Interviewer: Which surface does this antibody Fv cover on Arabidopsis thaliana's chloroplastic rhodanese-like domain-containing protein 15?

Target: AVKIPTSVPVRVARELAQAGYRYLDVRTPDEFSIGHPTRAINVPYMYRVGSGMVKNPSFLRQVSSHFRKHDEIIIGCESGQMSFMASTDLLTAGFTAITDIAGGYVAWTENELPVEE

Starting design: VH: EVQLVQSGAEVKKPGESLKISCKGSGYTFTDYFIGWVRQMPGKGLEWMGIILAEYSLIRYSPSFQGQVTISADKSITTAYLQWSSLKASDTAMYYCARREFGEISSFAYWGQGTLVTVSS VL: DIVMTQTPLSSPVTLGQPASISCRSSQSLVNFEGINRLSWLQQRPGQPPRLLIYKASNRLSGVPDRFSGSGAGTDFTLKISRVEAEDVGVYYCMQDARSPPTFGGGTKVEIK

The two are predicted to dock like this:
Amino acid sequence: AVKIPTSVPVRVARELAQAGYRYLDVRTPDEFSIGHPTRAINVPYMYRVGSGMVKNPSFLRQVSSHFRKHDEIIIGCESGQMSFMASTDLLTAGFTAITDIAGGYVAWTENELPVEE
Amino acid sequence: EVQLVQSGAEVKKPGESLKISCKGSGYTFTDYFIGWVRQMPGKGLEWMGIILAEYSLIRYSPSFQGQVTISADKSITTAYLQWSSLKASDTAMYYCARREFGEISSFAYWGQGTLVTVSS
Amino acid sequence: DIVMTQTPLSSPVTLGQPASISCRSSQSLVNFEGINRLSWLQQRPGQPPRLLIYKASNRLSGVPDRFSGSGAGTDFTLKISRVEAEDVGVYYCMQDARSPPTFGGGTKVEIK
């Protein structure tokens, strides 16, 4: 059976962030540069190429350069679906404490949580 | 009134299993984290892990990962701490605590403790 | 992991006199919202821990005003303005700015 990431609403994600969980933003670099959660680390799951999207072939390597396998990580994308997929890949690769944000960055900003450019 | 009531003291032998409990009352159990803390005899406090039952969110401190199991039963508002095979070094007092959300955002309510003694 | 260092290890105090307990962290305890994630706990003999101070300086409801917390970043202090007999016990600082949460080694307050 494939491991399924824990998904939480943004109010719970905020409590985790307050308690020291780090935010991994899997959105594209352009999306990240427009605005992202305070102290977030960007490792794109997909890149925009022309009118389409291609998977980042270095995703796992790049995440591993910022995080250890046991690190407590909150993962977010724009609205939730991509972060679920990225979370699943990380769990398969041996990360043990992955938490997905239901509603992603949109939910983060709708709840007026801290952001930066 | 918010209360966390823990199961009674245990005297066990090495290799035996054990499951101790922390029953919450006076609040909506699924809305709060429950954390577990170990205090070895004459020593300080150590975080073991936390659970938020509503989302099955369970996280362990690295030194306790794989050493214990944290779980909950929402229907009886109870969190559990469990060992599959006790060691003498597991002799300690174990506390549960409830983490507040919002302004406090810290562990304001504590259980009375469960003394676990593991000896041959 | 963030190391929390408390001093002194033992603080014998004459009844009615002040006590001051120091806690230093190996890293800043300021979180993403700019909040110092430092708590002070009291453990009386034979009792569970009791939260006194959260977010470095906020007294929990029901905690006497003789307890005060101060500090920021890596250096924090708990003061008891006038020690009473009921204040005997071990005091712990705790951080949850970075997972996993960690405690200081404790400071024993006793009446001399």
């Amino acid at each position: 059976a494939v491991k399924i990431p824990t998904s939480v609403p943004v109010r719970v994600a905020r409590e985790l962030a307050q308690a020291g969980y780090r935010y991994l933003d899997v959105r594209t670099p352009d999306e990240f540069s427009i605005g992202h959660p305070t102290r977030a680390i960007n490792v794109p799951y997909m890149y925009r190429v022309g009118s389409g999207m291609v998977k980042n072939p270095s995703f796992l390597r790049q995440v591993s350069s910022h995080f250890r396998k046991h690190d407590e990580i909150i993962i977010g994308c724009e609205s939730g679906q991509m972060s679920f997929m990225a979370s699943t890949d990380l769990l398969t690769a041996g990360f043990t404490a992955i938490t997905d944000i239901a509603g992603g960055y949109v939910a983060w900003t709708e709840n007026e949580l801290p952001v930066e450019e | 009134e918010v209360q966390l009531v823990q199961s009674g003291a245990e005297v066990k032998k090495p290799g035996e299993s054990l499951k101790i409990s922390c029953k919450g009352s006076g609040y909506t159990f699924t809305d709060y984290f429950i954390g577990w803390v170990r205090q070895m005899p004459g020593k300080g406090l150590e975080w073991m892990g936390i659970i938020l039952a509503e989302y099955s969110l369970i996280r362990y401190s690295p030194s306790f990962q794989g050493q214990v199991t944290i779980s909950a039963d929402k229907s009886i508002t109870t969190a559990y701490l469990q060992w599959s095979s006790l060691k003498a070094s597991d002799t300690a007092m174990y506390y549960c605590a409830r983490r507040e959300f919002g302004e406090i955002s810290s562990f304001a309510y504590w259980g009375q403790g469960t003394l676990v003694t593991v000896s041959s | 992991d963030i190391v929390m260092t408390q001093t002194p290890l033992s603080s014998p105090v004459t009844l009615g006199q002040p006590a001051s307990i120091s806690c230093r962290s190996s890293q800043s305890l300021v979180n993403f919202e700019g909040i110092n994630r430092l708590s002070w706990l009291q453990q009386r003999p034979g009792q569970p821990p009791r939260l006194l101070i959260y977010k470095a300086s906020n007294r929990l409801s029901g905690v006497p005003d003789r307890f005060s917390g101060s500090g920021a970043g890596t250096d924090f202090t708990l003061k008891i303005s006038r020690v009473e007999a009921e204040d005997v016990g071990v005091y712990y600082c705790m951080q949850d700015a970075r997972s996993p949460p960690t405690f200081g080694g404790g400071t024993k307050v006793e009446i001399k």

Designer: Mainly the helix from Arg11 to Ala19, plus neighbouring loops and a strand. Numbering runs sequentially along each chain, following no antibody scheme. All structures and binding changes here are computed, not measured.

Interviewer: The first step is light-chain Asn31Asp/Phe32Ile/Arg37Lys. Asn31 and Arg37 hydrogen-bond to the target's Gln18 backbone, while Phe32 lies against its Ala17, Gln18, Arg39, Trp108 and Pro114. Is predicted binding unchanged?

Designer: No, it goes down. Lys37 keeps its bond, Asp31 loses its own, and Ile32 meets target Ala17, Thr38 and Trp108. Aspartate's inability to donate a hydrogen bond may contribute.

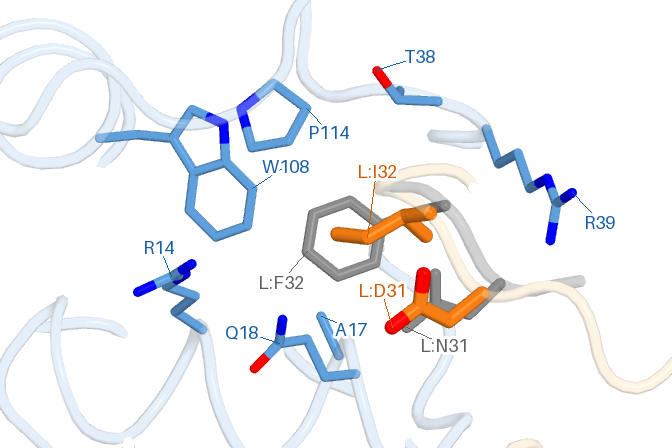
Light-chain Phe32Ile and Asn31Asp, old side chains gray and new ones orange, with target Gln18, Arg39 and Trp108 in blue. In every panel, a dashed line is a polar contact in that particular model; the description keeps to bonds found in a majority of the models.

Interviewer: Light-chain Phe32Ser/Glu33Asn replaces that ring and a glutamate that salt-bridges target Arg14 and hydrogen-bonds to Gln18. A stronger or weaker candidate?

Designer: Far weaker, the prediction suggests. The binder cannot be placed reliably, so its new contacts are unknown. Losing a hydrophobic group and a charge pair together probably unseats this loop.

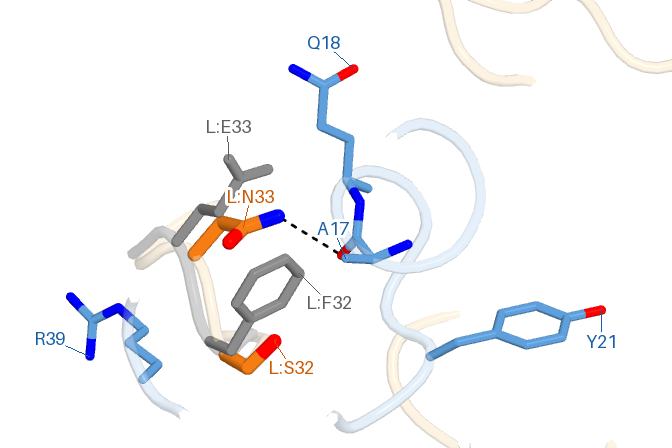
Light-chain Phe32Ser/Glu33Asn near target Ala17, Gln18, Tyr21 and Arg39, with the old binder superimposed on the new pose.

Interviewer: Heavy-chain Gly102 hydrogen-bonds through its backbone to target Glu15. How's predicted binding affected by Gly102Asp with light-chain Asn31Asp?

Designer: It isn't, really. Asp102 forms salt bridges with target Arg11 and Arg14 but sits near negative Glu15, and Asp31 touches Gln18 without the backbone bond. Gains and losses may cancel.

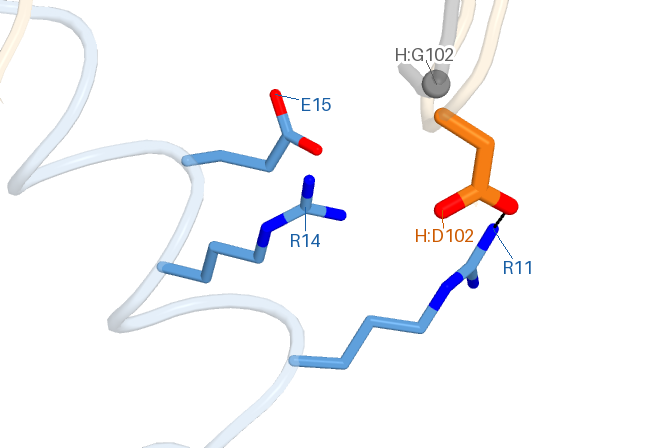
Heavy-chain Gly102Asp with target Arg11, Arg14 and Glu15.

Interviewer: Heavy-chain Thr28 has no stable target contact. How does Thr28Asn with light-chain Phe32Ile/Arg37Lys, both beside target Gln18, stack up against the running best?

Designer: Roughly level in the prediction, so the starting design stays. Asn28 finds no lasting partner, Ile32 rests on target Ala17, Arg39 and Trp108, and Lys37 only grazes Gln18. Isoleucine seems able to stand in for the ring.

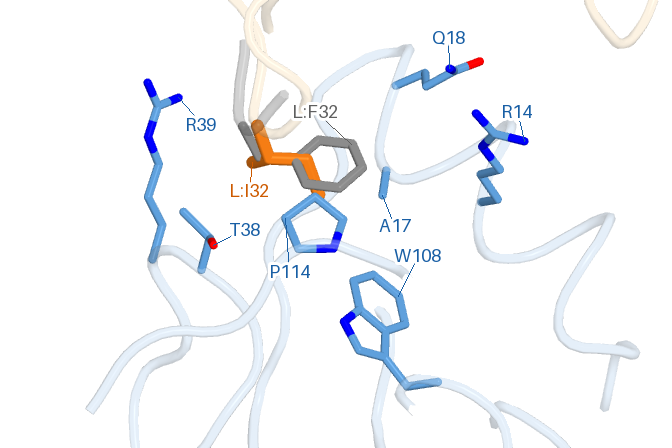
Light-chain Phe32Ile with target Ala17, Arg39 and Trp108.

Interviewer: Heavy-chain Asp31 also lacks a steady contact. Does heavy-chain Asp31Glu/Gly102Asp with light-chain Arg37Lys, revisiting the partners of target Glu15 and Gln18, favour binding or disfavour it?

Designer: Favours it, as modelled, and all three carry forward. Glu31 stays unengaged, Asp102 keeps the backbone bond to target Glu15, and Lys37 brushes Gln18, which gains a hydrogen bond from light-chain Asn31. These contacts don't clearly explain the gain, and no single mutation can be credited.

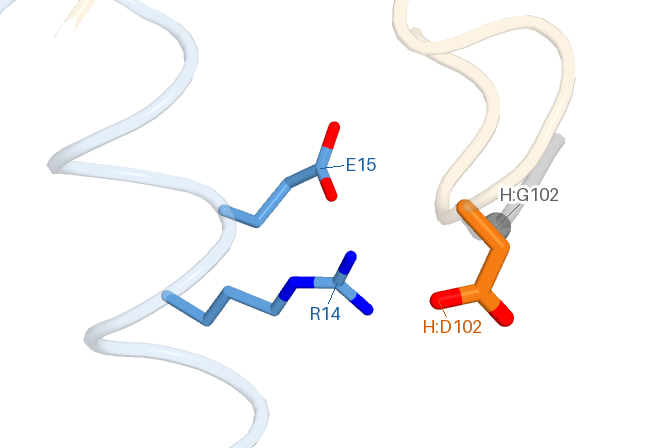
Heavy-chain Gly102Asp with target Arg14 and Glu15.

Interviewer: Heavy-chain Ile50 and Glu100 just reach target Tyr21 and Glu15, respectively. Does Ile50Gln/Glu100Asn leave binding unchanged?

Designer: No, predicted binding goes down. Gln50 still skims Tyr21, and Asn100 has no steady partner. Heavy-chain Leu52 leaves target Val12, and heavy-chain Arg59 moves its backbone partner from target Ile98 to Ala97. The replaced residues may help position their neighbours.

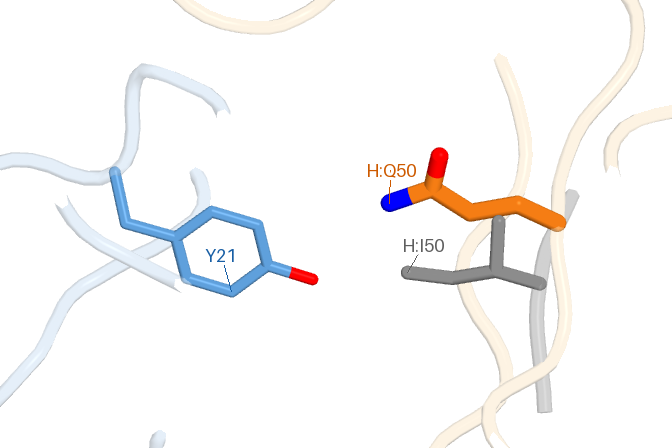
Heavy-chain Ile50Gln with target Tyr21.

Interviewer: Light-chain Phe32 currently touches target Ala17, Gln18, Trp108 and Pro114. Would Phe32Ile alone make a stronger or weaker candidate?

Designer: Stronger, by the prediction, and it joins the running best. Ile32 nestles against target Ala17, Thr38, Arg39 and Trp108. A compact, branched hydrophobe may fit this patch better, though the earlier combinations suggest other mutations can mask or alter its benefit.

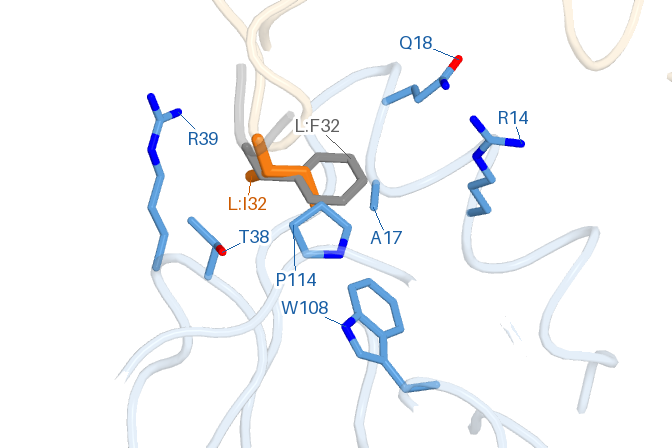
Light-chain Phe32Ile with target Ala17, Thr38, Arg39 and Trp108.

Interviewer: Next is heavy-chain Asp102Tyr with light-chain Asp96Phe/Ser99Asn. Asp102 bonds to target Glu15, Asp96 skims Gln18 through Gly20, and Ser99 touches Tyr21 and bonds to Glu72. How's predicted binding affected?

Designer: Very negatively. Tyr102 lies on target Arg11 and Arg14, Phe96 makes little contact, and Asn99 keeps the Glu72 bond. Heavy-chain Phe33 and Arg59 lose contacts with target Leu16 and Ile98, respectively. Swapping two acids for bulky rings may disturb the wider fit.

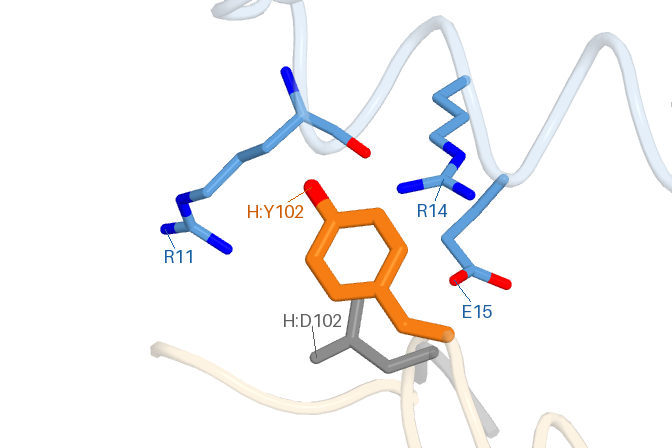
Heavy-chain Asp102Tyr with target Arg11, Arg14 and Glu15.

Interviewer: Take heavy-chain Arg99Lys with light-chain Asn31Asp/Pro100Thr. Arg99 salt-bridges target Glu15, Asn31 holds the Gln18 backbone, and Pro100 has no regular contact. How does this compare with the running best?

Designer: Behind it on predicted binding. Lys99 keeps the salt bridge, and Thr100 grazes target Glu72. Asp31 bonds to target Gln18's side chain and Arg39 but gives up the Gln18 backbone, possibly a poor trade.

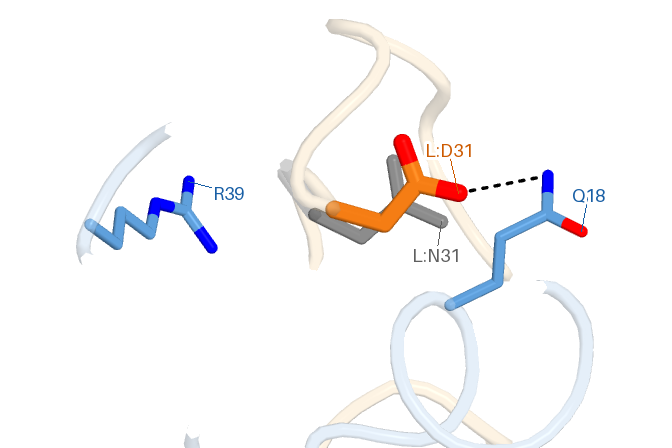
Light-chain Asn31Asp with target Gln18 and Arg39.

Interviewer: Light-chain Ile32 occupies the target's Ala17 and Trp108 patch, while Glu33 pairs with target Arg14. Does Ile32Trp/Glu33Leu favour binding or disfavour it?

Designer: Disfavours it, as computed. Trp32 moves to target Gly20, Tyr21 and Arg22, while Leu33 touches Ala17 and Gln18 with no salt bridge. Tryptophan may be too large for the original patch, and leucine cannot answer arginine's charge.

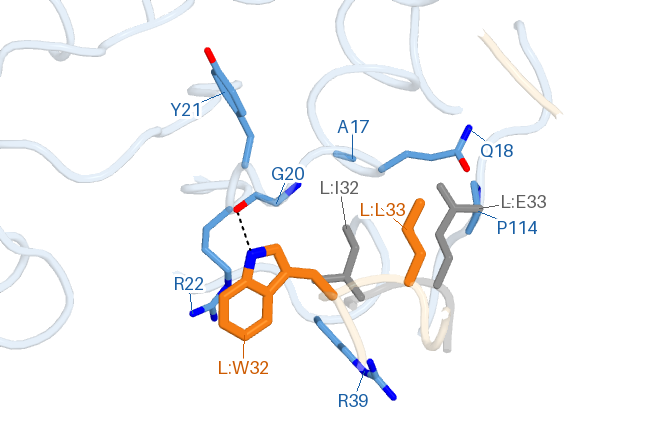
Light-chain Ile32Trp/Glu33Leu near target Ala17, Gln18, Tyr21 and Arg22, with the old binder superimposed on the new pose.

Interviewer: Heavy-chain Arg99Lys/Ser106Thr changes target Glu15's salt-bridge partner and a serine without steady contact. Is binding unchanged?

Designer: No, predicted binding goes up, and both carry forward. Lys99 retains the bridge, and Thr106 stays unengaged. Light-chain Ala97 and Ser99 gain backbone-to-backbone bonds with target Gly20 and Ala19. The loops may settle more closely, but similar bonds appear in losing variants, and neither mutation is isolated.

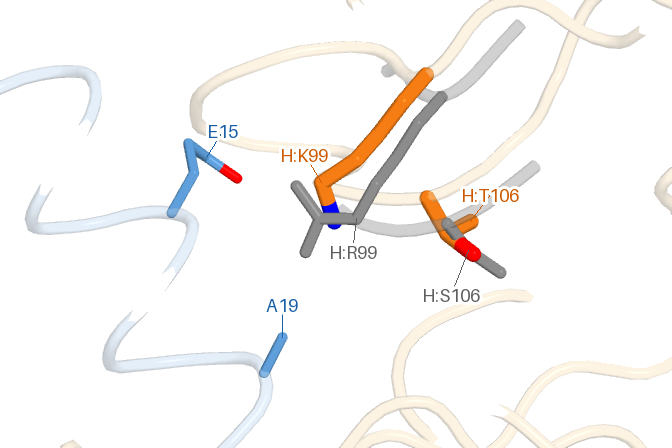
Heavy-chain Arg99Lys/Ser106Thr with target Glu15 and Ala19.

Interviewer: Heavy-chain Asp102Gly with light-chain Ile32Phe/Lys37Arg restores three starting residues. Asp102 bonds to target Glu15, Ile32 covers the Trp108 patch, and Lys37 brushes Gln18. Stronger or weaker?

Designer: Much weaker, the prediction says. Gly102 scarcely reaches Glu15, Phe32 misses Trp108, and Arg37 doesn't recover its Gln18 bond. The three replaced residues seem to matter collectively, though their shares are unknown.

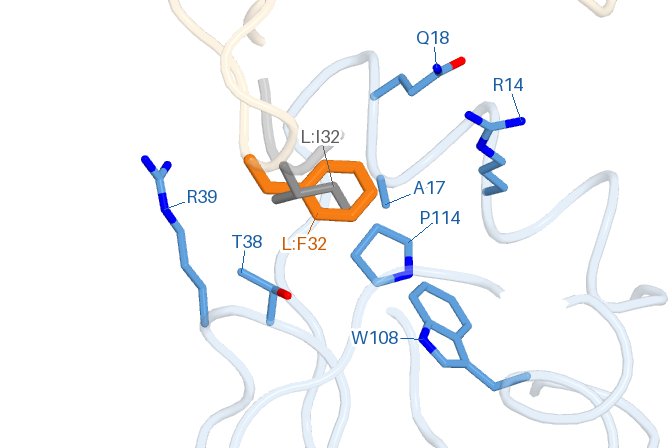
Light-chain Ile32Phe with target Ala17, Arg39, Trp108 and Pro114.

Interviewer: Consider heavy-chain Leu52Phe/Phe101Ile with light-chain Asn31Ser. Leu52 touches target Val12, Phe101 spans Arg11, Val12 and Glu15, and Asn31 holds the Gln18 backbone. How's modelled binding affected?

Designer: Negatively. Phe52 still meets Val12, but Ile101 reaches only Glu15, and Ser31 bonds to Gln18's side chain instead. Reduced helix coverage and the lost backbone bond are both plausible causes.

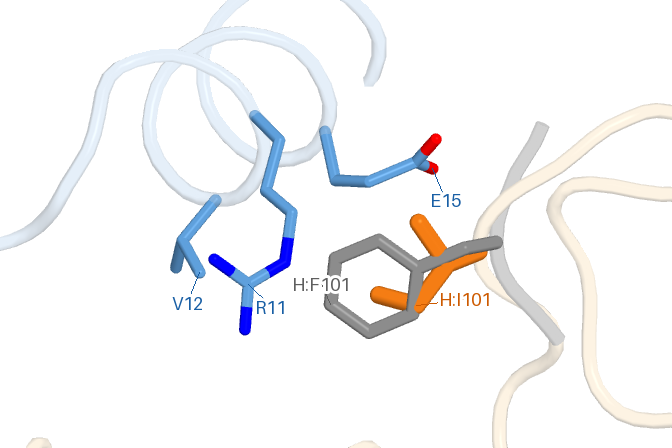
Heavy-chain Phe101Ile with target Arg11, Val12 and Glu15.

Interviewer: How does light-chain Asn31Asp alone, changing that same partner of the target's Gln18 backbone, stack up against the running best?

Designer: Behind it, in the prediction. Asp31 switches to Gln18's side chain, and light-chain Ile32 loses target Arg39. New bonds, including one from light-chain Lys37 to the Gln18 backbone, don't compensate. This suggests the asparagine's own amide helps position the loop.

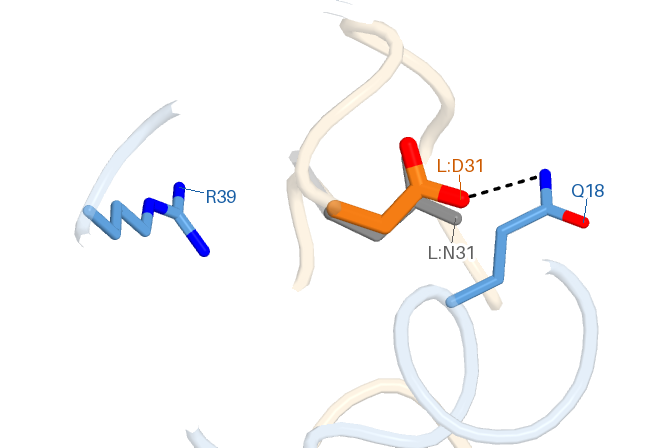
Light-chain Asn31Asp beside target Gln18 and Arg39.

Interviewer: Light-chain Leu60 makes no consistent target contact. Does Leu60Phe favour binding or disfavour it?

Designer: Neither, as predicted, so leucine stays. Phe60 is also away from the interface, which probably explains it.

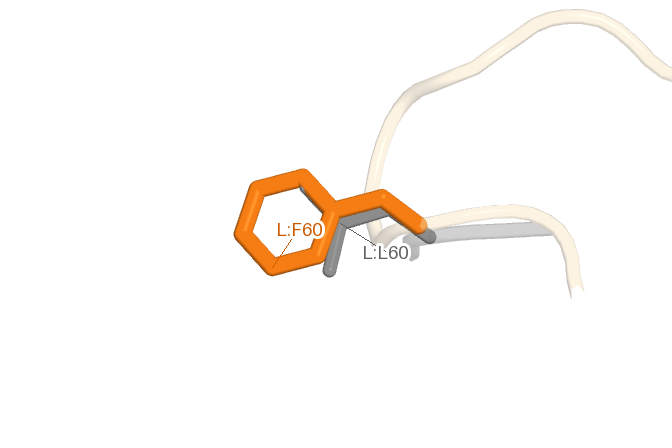
Light-chain Leu60Phe, with no target residue near enough to draw.

Interviewer: Which design is best overall?

Designer: Heavy-chain Asp31Glu/Arg99Lys/Gly102Asp/Ser106Thr with light-chain Phe32Ile/Arg37Lys. Its predicted binding is far better than the start's, with moderate confidence in the modelled interface.

Final design: VH: EVQLVQSGAEVKKPGESLKISCKGSGYTFTEYFIGWVRQMPGKGLEWMGIILAEYSLIRYSPSFQGQVTISADKSITTAYLQWSSLKASDTAMYYCARKEFDEISTFAYWGQGTLVTVSS VL: DIVMTQTPLSSPVTLGQPASISCRSSQSLVNIEGINKLSWLQQRPGQPPRLLIYKASNRLSGVPDRFSGSGAGTDFTLKISRVEAEDVGVYYCMQDARSPPTFGGGTKVEIK

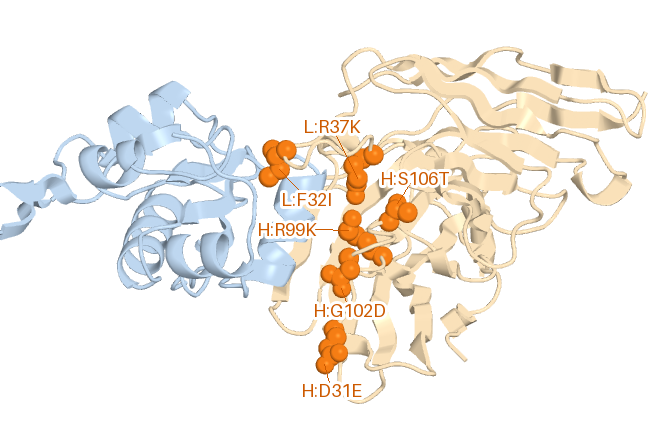
The whole final complex, target pale blue and binder pale orange, with side chains that differ from the start as orange spheres.

Interviewer: What does this target want from a binder?

Designer: The predictions favour hydrophobic cover on the helix, bordered by matched polar groups. Heavy-chain Phe33, Leu52, Tyr55, Leu57 and Phe101 cover the face around target Val12 and Leu16, while heavy-chain Arg59 bonds to the strand. Target Glu15 takes a positive charge from heavy-chain position 99 and hydrogen bonds from Ser105 and the backbone of 102. Lysine at 99 and aspartate at 102 are favoured, though only shown in combinations.

On the light chain, they favour asparagine at 31 for target Gln18's backbone, a compact hydrophobe at 32 against target Ala17 and Trp108, and glutamate at 33 for target Arg14. They argue against aspartate at light-chain 31 and, from combined mutations, against small polar residues at both 32 and 33, tryptophan at 32, rings replacing the acids at light-chain 96 and heavy-chain 102, or losing the ring at heavy-chain 101.